# Minibinder edits against a bacterial PARP catalytic domain-containing protein

Target sequence: MIAFHGTDRTSASNIVGTPSNIDVKRGGGELGRGFYLGENIALAASLSRGKFGTNGVVIKFDIDDSAYVSLNTKVLNRRQYVYRLWQSLITRSRAFQHLFNVDVVCAPFATIDFSYQYKFESQNAQSTLNNNSIKQIL

Starting binder: MTKREAREEIREIREELVEMRANVARLRAEAEERGDEDEEEDLADVDDMEELLREFEEDLREYEEEVENFEGSEDEEADFDFFAFRERRRQ

The two are predicted to dock like this:
């Protein structure tokens, strides 16, 4: 599974370093606290540049398919009203990373490009990101 | 949306609300077990989420009654929209 993460150079160096040090409790986004990957490289690049300017970079994650498939995934893109229900609940949950009680939440971005994002929220998901993926600063 | 489609929507929303309630109950239990300096804020968030779920459940029950009282055929197009229904109730 290929996905992308936009961040600053210092964070990127830590993420691709040995040992890899991703902490799902430190991230955040539209689906709550967790570590976020996106399927669209151009969007990841745009977001990193918007936030960090020339210090923005993109990390390519190549996650082992067997490890990813073994994770419990909740998909929020089948019905618009299901997504709206969860978003209503998320706005009341400022800091909870385990809101969905799964390993990964897969949902569209709310805005510009209709593309998928993945929130890794569990310790199992963290272990997969750190231990079962090849990470490359692009 | 038809009455058949609205019934399916209601079933799916109800299933999601069951999952949401279970997750919120777990978050309450975890906050109480930790008993740390964040407990008061976490429990306040849980209280807000539980209130929202009660509102959704009440609204869904009333929406379902409206759908079931619809006298047209099951496949006839009608103005069924749960979120529009909720919006009208809040005015």
């Amino acid at each position: 599974m290929i996905a992308f993460h936009g961040t600053d150079r210092t964070s990127a160096s830590n993420i691709v370093g040995t040992p890899s040090n991703i902490d799902v409790k430190r991230g955040g986004g539209e689906l709550g606290r967790g570590f976020y990957l996106g399927e669209n490289i151009a969007l990841a690049a745009s977001l990193s540049r918007g936030k960090f300017g020339t210090n923005g970079v993109v990390i390519k994650f190549d996650i082992d398919d067997s490890a990813y498939v073994s994770l419990n995934t909740k998909v929020l893109n089948r019905r618009q009203y299901v997504y709206r229900l969860w978003q209503s609940l998320i706005t009341r949950s400022r800091a909870f990373q385990h809101l969905f009680n799964v390993d990964v939440v897969c949902a569209p971005f709310a805005t510009i490009d209709f593309s998928y994002q993945y929130k890794f929220e569990s310790q199992n998901a963290q272990s997969t990101l750190n231990n079962n993926s090849i990470k490359q600063i692009l | 949306m038809t009455k058949r489609e609205a019934r399916e929507e209601i079933r799916e929303i109800r299933e999601e609300l069951v999952e949401m309630r279970a997750n919120v109950a777990r978050l309450r239990a975890e906050a109480e077990e930790r008993g740390d300096e964040d407990e008061e804020e976490d429990l306040a968030d849980v209280d807000d989420m539980e209130e929202l779920l009660r509102e959704f459940e009440e609204d869904l029950r009333e929406y379902e009654e409206e759908v079931e009282n619809f006298e047209g055929s099951e496949d006839e197009e009608a103005d069924f929209d749960f979120f529009a229904f909720r919006e009208r109730r809040r005015q």

All structures here are modelled, so read every effect on binding as a prediction, not a measurement.

## Around target Y81 and R92

Problem 1. On the binder's helix 1, E12 forms a salt bridge with target R79 and a hydrogen bond with Y81. On helix 2, D45 only grazes target R92, R94 and F96. Is a mutant carrying E12S and D45E likely to bind more strongly?

Solution. No, predicted binding weakens, so the starting design remains the incumbent, the best so far. S12 touches target Y81 without either polar bond, and E45 merely skims the loop. The lost bonds may be responsible, but neither edit is isolated.

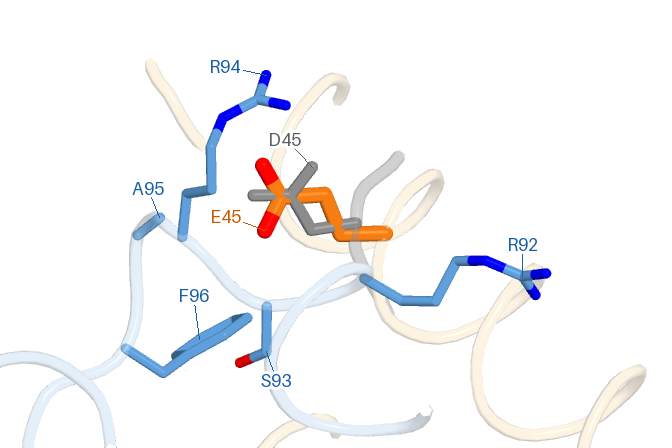
D45E beside target R92 to F96, with the old side chain gray, the new one orange and target residues blue. The close-ups each come from a single predicted structure, whose polar contacts are dashed; only those that persist from model to model count as bonds in the text.

Problem 2. In helix 1, binder I13 rests against target Y81 and L85, while binder E19 pairs with K74 and touches W86. Predict how I13R with E19V affects complex formation.

Solution. It is predicted to be strongly disfavoured, and no reliable placement emerges. Putting charge into a hydrophobic contact and removing a salt bridge could each contribute.

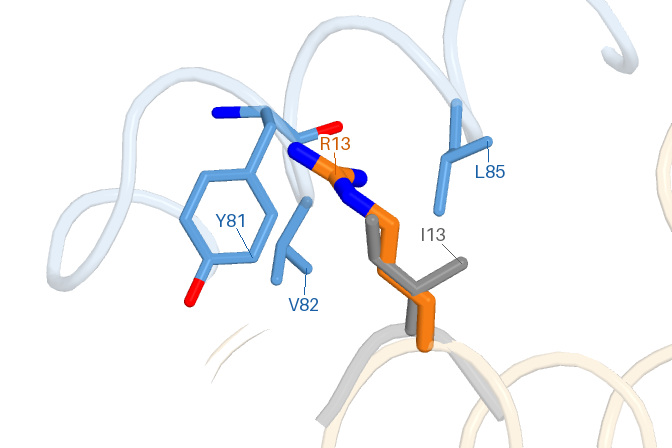
I13R near target Y81, V82 and L85, with the mutant laid onto the earlier design's pose.

## Helix 2 beside the target loop

Problem 3. Binder D45 makes only glancing contact with target R92, R94 and F96. Does D45S alone loosen the binder's hold?

Solution. No, the predicted hold becomes firmer, and this mutant becomes the incumbent. S45 hydrogen-bonds to the target's R92 backbone and Q97 and lies against R94, which gains salt bridges to binder E41 and D42. A small hydroxyl side chain probably lets the loop settle closer.

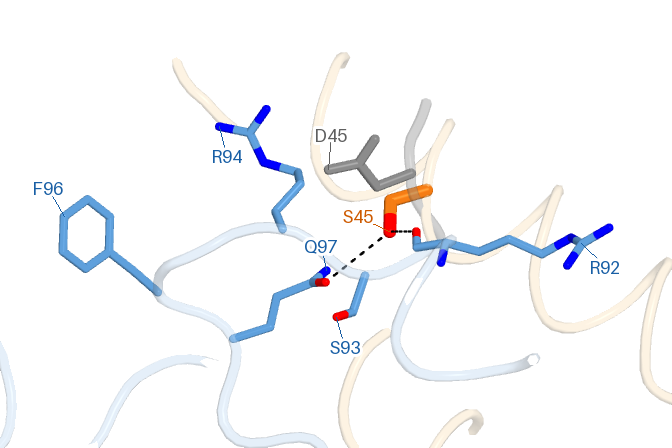
D45S among target R92, S93, R94, F96 and Q97.

Problem 4. Binder M49 nestles against target L89, R92 and S93. Is M49Q likely to strengthen binding?

Solution. No, it probably weakens it greatly, and the model cannot place the binder with confidence. A polar amide may be a poor substitute for methionine's hydrophobic packing in this setting.

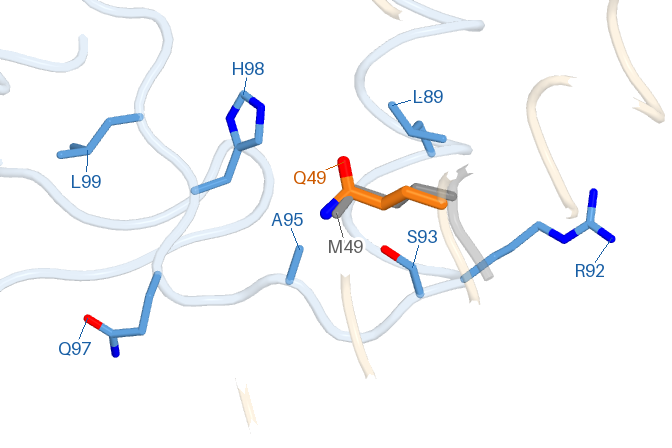
M49Q near target L89, R92, S93 and Q97.

## Along helix 1

Problem 5. Binder E16 forms a salt bridge with target K74, touches V82 and hydrogen-bonds to W86. What does E16L do to complex formation?

Solution. It is predicted to be heavily disfavoured. L16 contacts target V82, L85 and W86, but both polar bonds vanish, as do several distant contacts with R94 and Q97. Hydrophobic packing apparently cannot replace the carboxylate here.

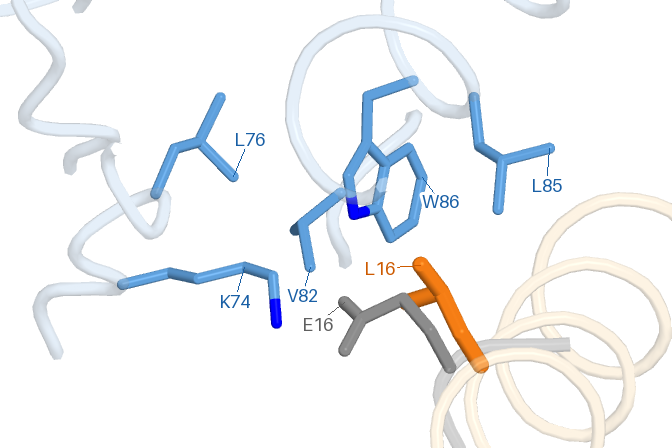
E16L beside target K74, V82, L85 and W86.

Problem 6. Binder V24 sits against target L89. Does V24L reduce the hold?

Solution. Yes, the predicted hold drops sharply. L24 finds no lasting target contact. Binder L27, S45 and V46 now meet target F96, while the D42–R94 salt bridge and the L27 and S45 contacts with Q97 disappear. The larger side chain may fit poorly and shift the interface.

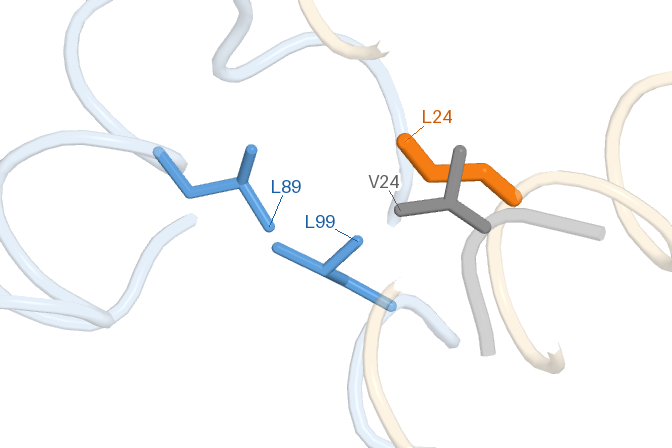
V24L near target L89 and L99.

Problem 7. Binder M20 lies among target L85, W86 and L89. Binder R26 hydrogen-bonds to the target's H98 backbone and touches N101. Are M20E and R26P together likely to strengthen binding?

Solution. No, they probably weaken it severely, leaving no trustworthy bound structure. Glutamate brings charge into a greasy patch and proline tends to break helices, so either could be responsible.

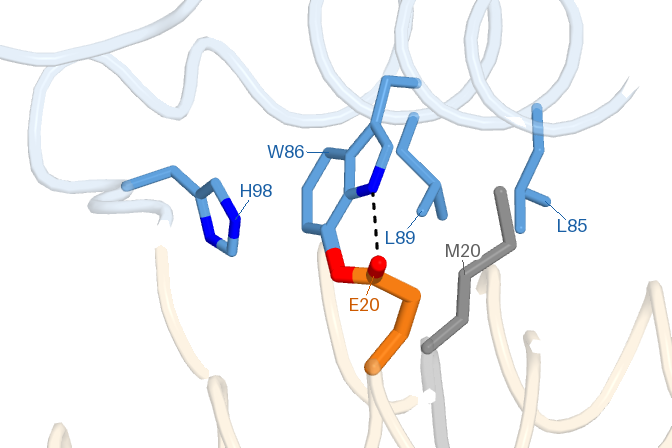
M20E beside target L85, W86, L89 and H98.

Problem 8. Binder R26 reaches the target's H98 backbone and N101. Predict the effect of R26I on complex formation.

Solution. It is predicted to be strongly disfavoured, with the binder's position left uncertain. Short, branched and nonpolar, isoleucine probably suits this polar loop edge less than a long, charged side chain does.

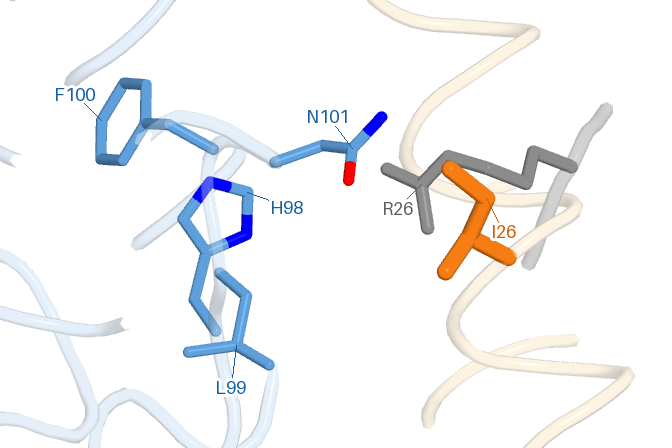
R26I beside target H98, L99, F100 and N101.

Problem 9. Binder L27 leans on target Q97 and L99. Does L27T loosen the hold?

Solution. Yes, the modelled hold is reduced. T27 touches target F96 instead, and binder S45 loses its hydrogen bond to Q97. Threonine's shorter, branched shape may fill the space less well.

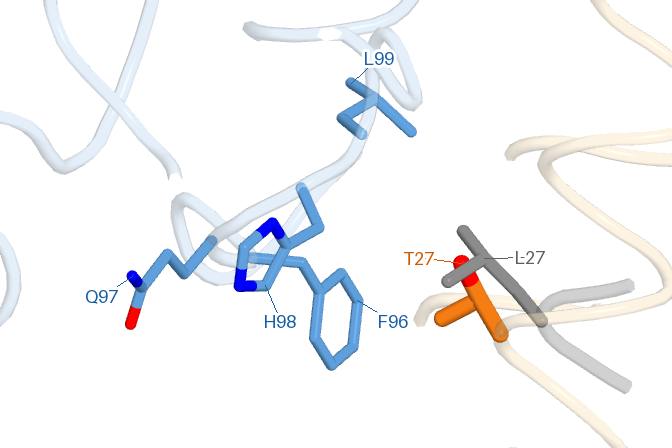
L27T near target F96, Q97, H98 and L99.

## The target surface from S88 to N101

Problem 10. In helix 2, binder D42 forms a salt bridge with target R94. Is D42Y likely to strengthen binding?

Solution. Yes, likely, and the new incumbent carries D45S and D42Y. Y42 lies against target A95 and F96, and binder L27 and V46 also gain contact with F96. Covering this hydrophobic part of the loop seems to outweigh losing the salt bridge and the L27 and S45 contacts with Q97.

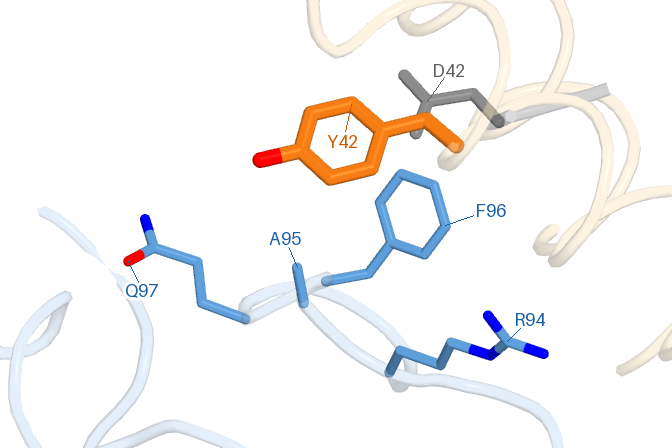
D42Y beside target R94, A95, F96 and Q97.

Problem 11. Binder L27 now touches target F96 and L99, while binder S45 hydrogen-bonds to the R92 backbone and contacts R94. How does L27I with S45D affect complex formation?

Solution. It is predicted to be greatly disfavoured. I27 keeps only target L99. D45 meets target S93, R94 and F96 and forms a salt bridge with R94, but lacks serine's backbone bond. The new charge pair apparently cannot offset the losses, whose shares this mutant does not separate.

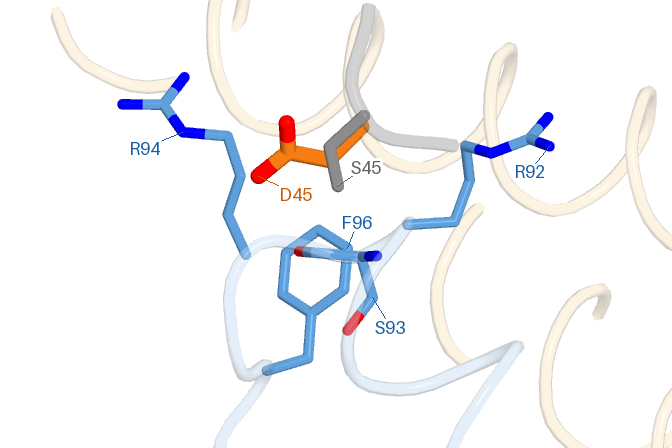
S45D among target R92, S93, R94 and F96.

Problem 12. With Y42 present, binder M49 contacts target F96 as well as L89, R92 and S93. Does M49Q reduce the hold in this setting?

Solution. Yes, the predicted hold is far weaker. Q49 keeps the other partners but loses target F96, as do binder L27 and V46, and binder R26 leaves N101. Methionine may help organize this incumbent's hydrophobic cluster around F96.

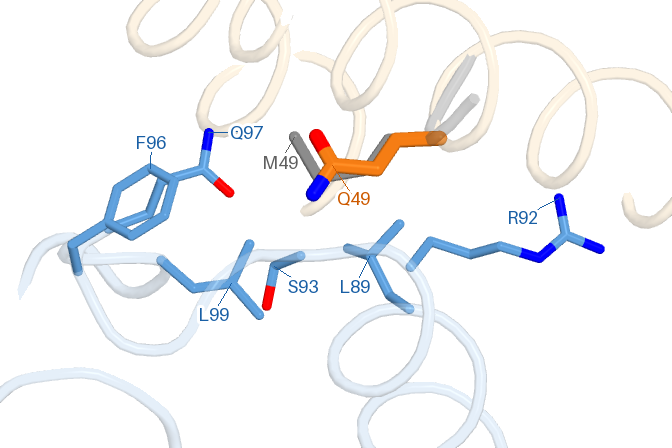
M49Q near target L89, R92, S93 and F96.

Problem 13. Binder L27 rests on target F96 and L99. Is L27I alone likely to strengthen binding?

Solution. No, it probably weakens it. I27 trades target F96 for Q97 and keeps L99, while binder S45 gains a bond to the S93 backbone. Like threonine, isoleucine branches close to the backbone, which may fit poorly here. The drop is smaller than in Problem 11, suggesting that S45D adds its own penalty there.

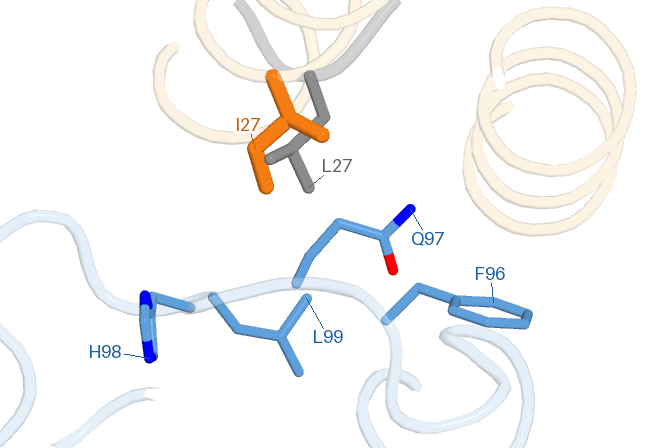
L27I beside target F96, Q97, H98 and L99.

Problem 14. In helix 2, binder L52 fits against target S88, L89 and R92. Predict the effect of L52W on complex formation.

Solution. It is predicted to be disfavoured. W52 has the same partners, but binder F56 loses target S88 and binder E12 lies less closely against R79. The bulky ring may push its neighbours away.

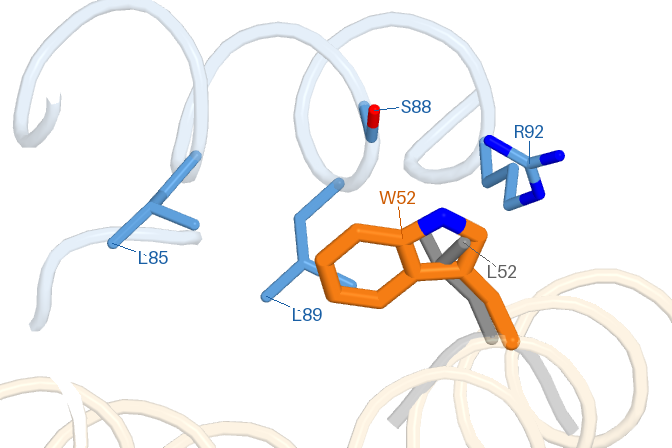
L52W against target L85, S88, L89 and R92.

Problem 15. Binder R26 bonds to the target's H98 backbone and touches N101. Does R26K loosen the hold?

Solution. No, the predicted hold is about the same, and the incumbent keeps R26. K26 only brushes target N101, so the backbone bond appears dispensable. Given the isoleucine result, length or positive charge may matter more.

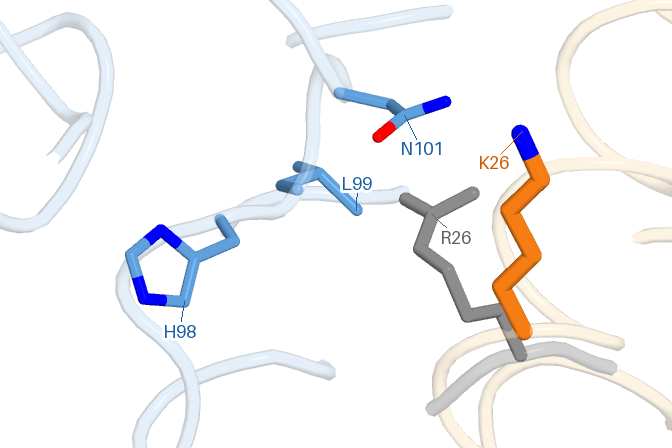
R26K near target H98, L99 and N101.

Problem 16. Binder M49 contacts target L89, R92, S93 and F96, while binder E64, further along helix 2, has no persistent target contact. Are M49Q and E64R together likely to strengthen binding?

Solution. Yes, likely, and both edits are kept. Q49 touches target L89 and hydrogen-bonds to its backbone and to Q97. Binder R26 gains a bond to the L99 backbone, while binder L27 and Y42 leave F96.

M49Q alone does far worse on the same incumbent, so E64R matters to this combination. Yet R64 makes no lasting target contact, so the contacts do not explain its role. Glutamine may pay off only when the loop satisfies its amide.

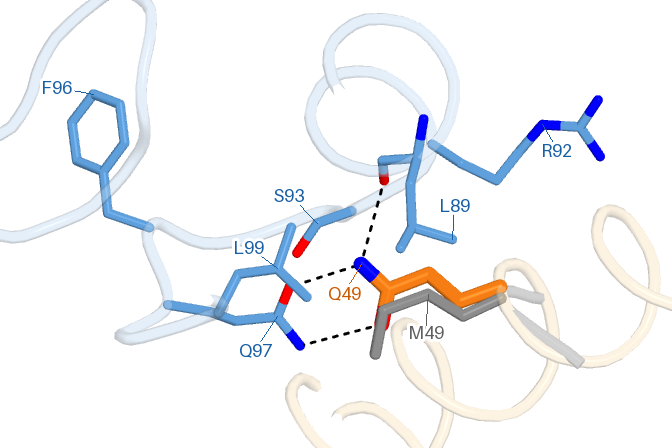
M49Q among target L89, R92, S93, F96, Q97 and L99.

## What the target asks of a binder

The best design carries D42Y, D45S, M49Q and E64R. It is predicted to bind far better than the start, with a confidently modelled interface.

Final binder: MTKREAREEIREIREELVEMRANVARLRAEAEERGDEDEEEYLASVDDQEELLREFEEDLREYREEVENFEGSEDEEADFDFFAFRERRRQ

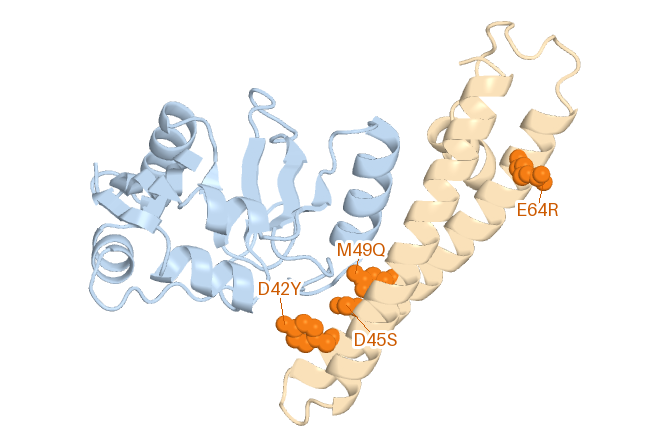
The whole final complex, with the target pale blue, the binder pale orange and side chains that differ from the start as orange spheres.

The predictions favour a hydrophobic face against target Y81, L85, W86 and L89, supplied by binder I13, M20, V24, L52, L53, F56 and F83. Acidic residues border it: binder E12 pairs with target R79, E16 and E19 with K74, D48 with R94, and E55 with R92. Of these, only E16 is tested alone.

Along the target loop, they favour arginine or lysine at binder position 26, leucine at 27, tyrosine at 42 and a small serine at 45. Position 49 prefers methionine unless glutamine comes with R64.

They argue against extra bulk at binder positions 24 and 52, leucine at 16, isoleucine at 26, threonine or isoleucine at 27, and acids at 45. Charges at 13 or 20, proline at 26 and removing the acids at 12 or 19 also look risky, though each appears only alongside another edit.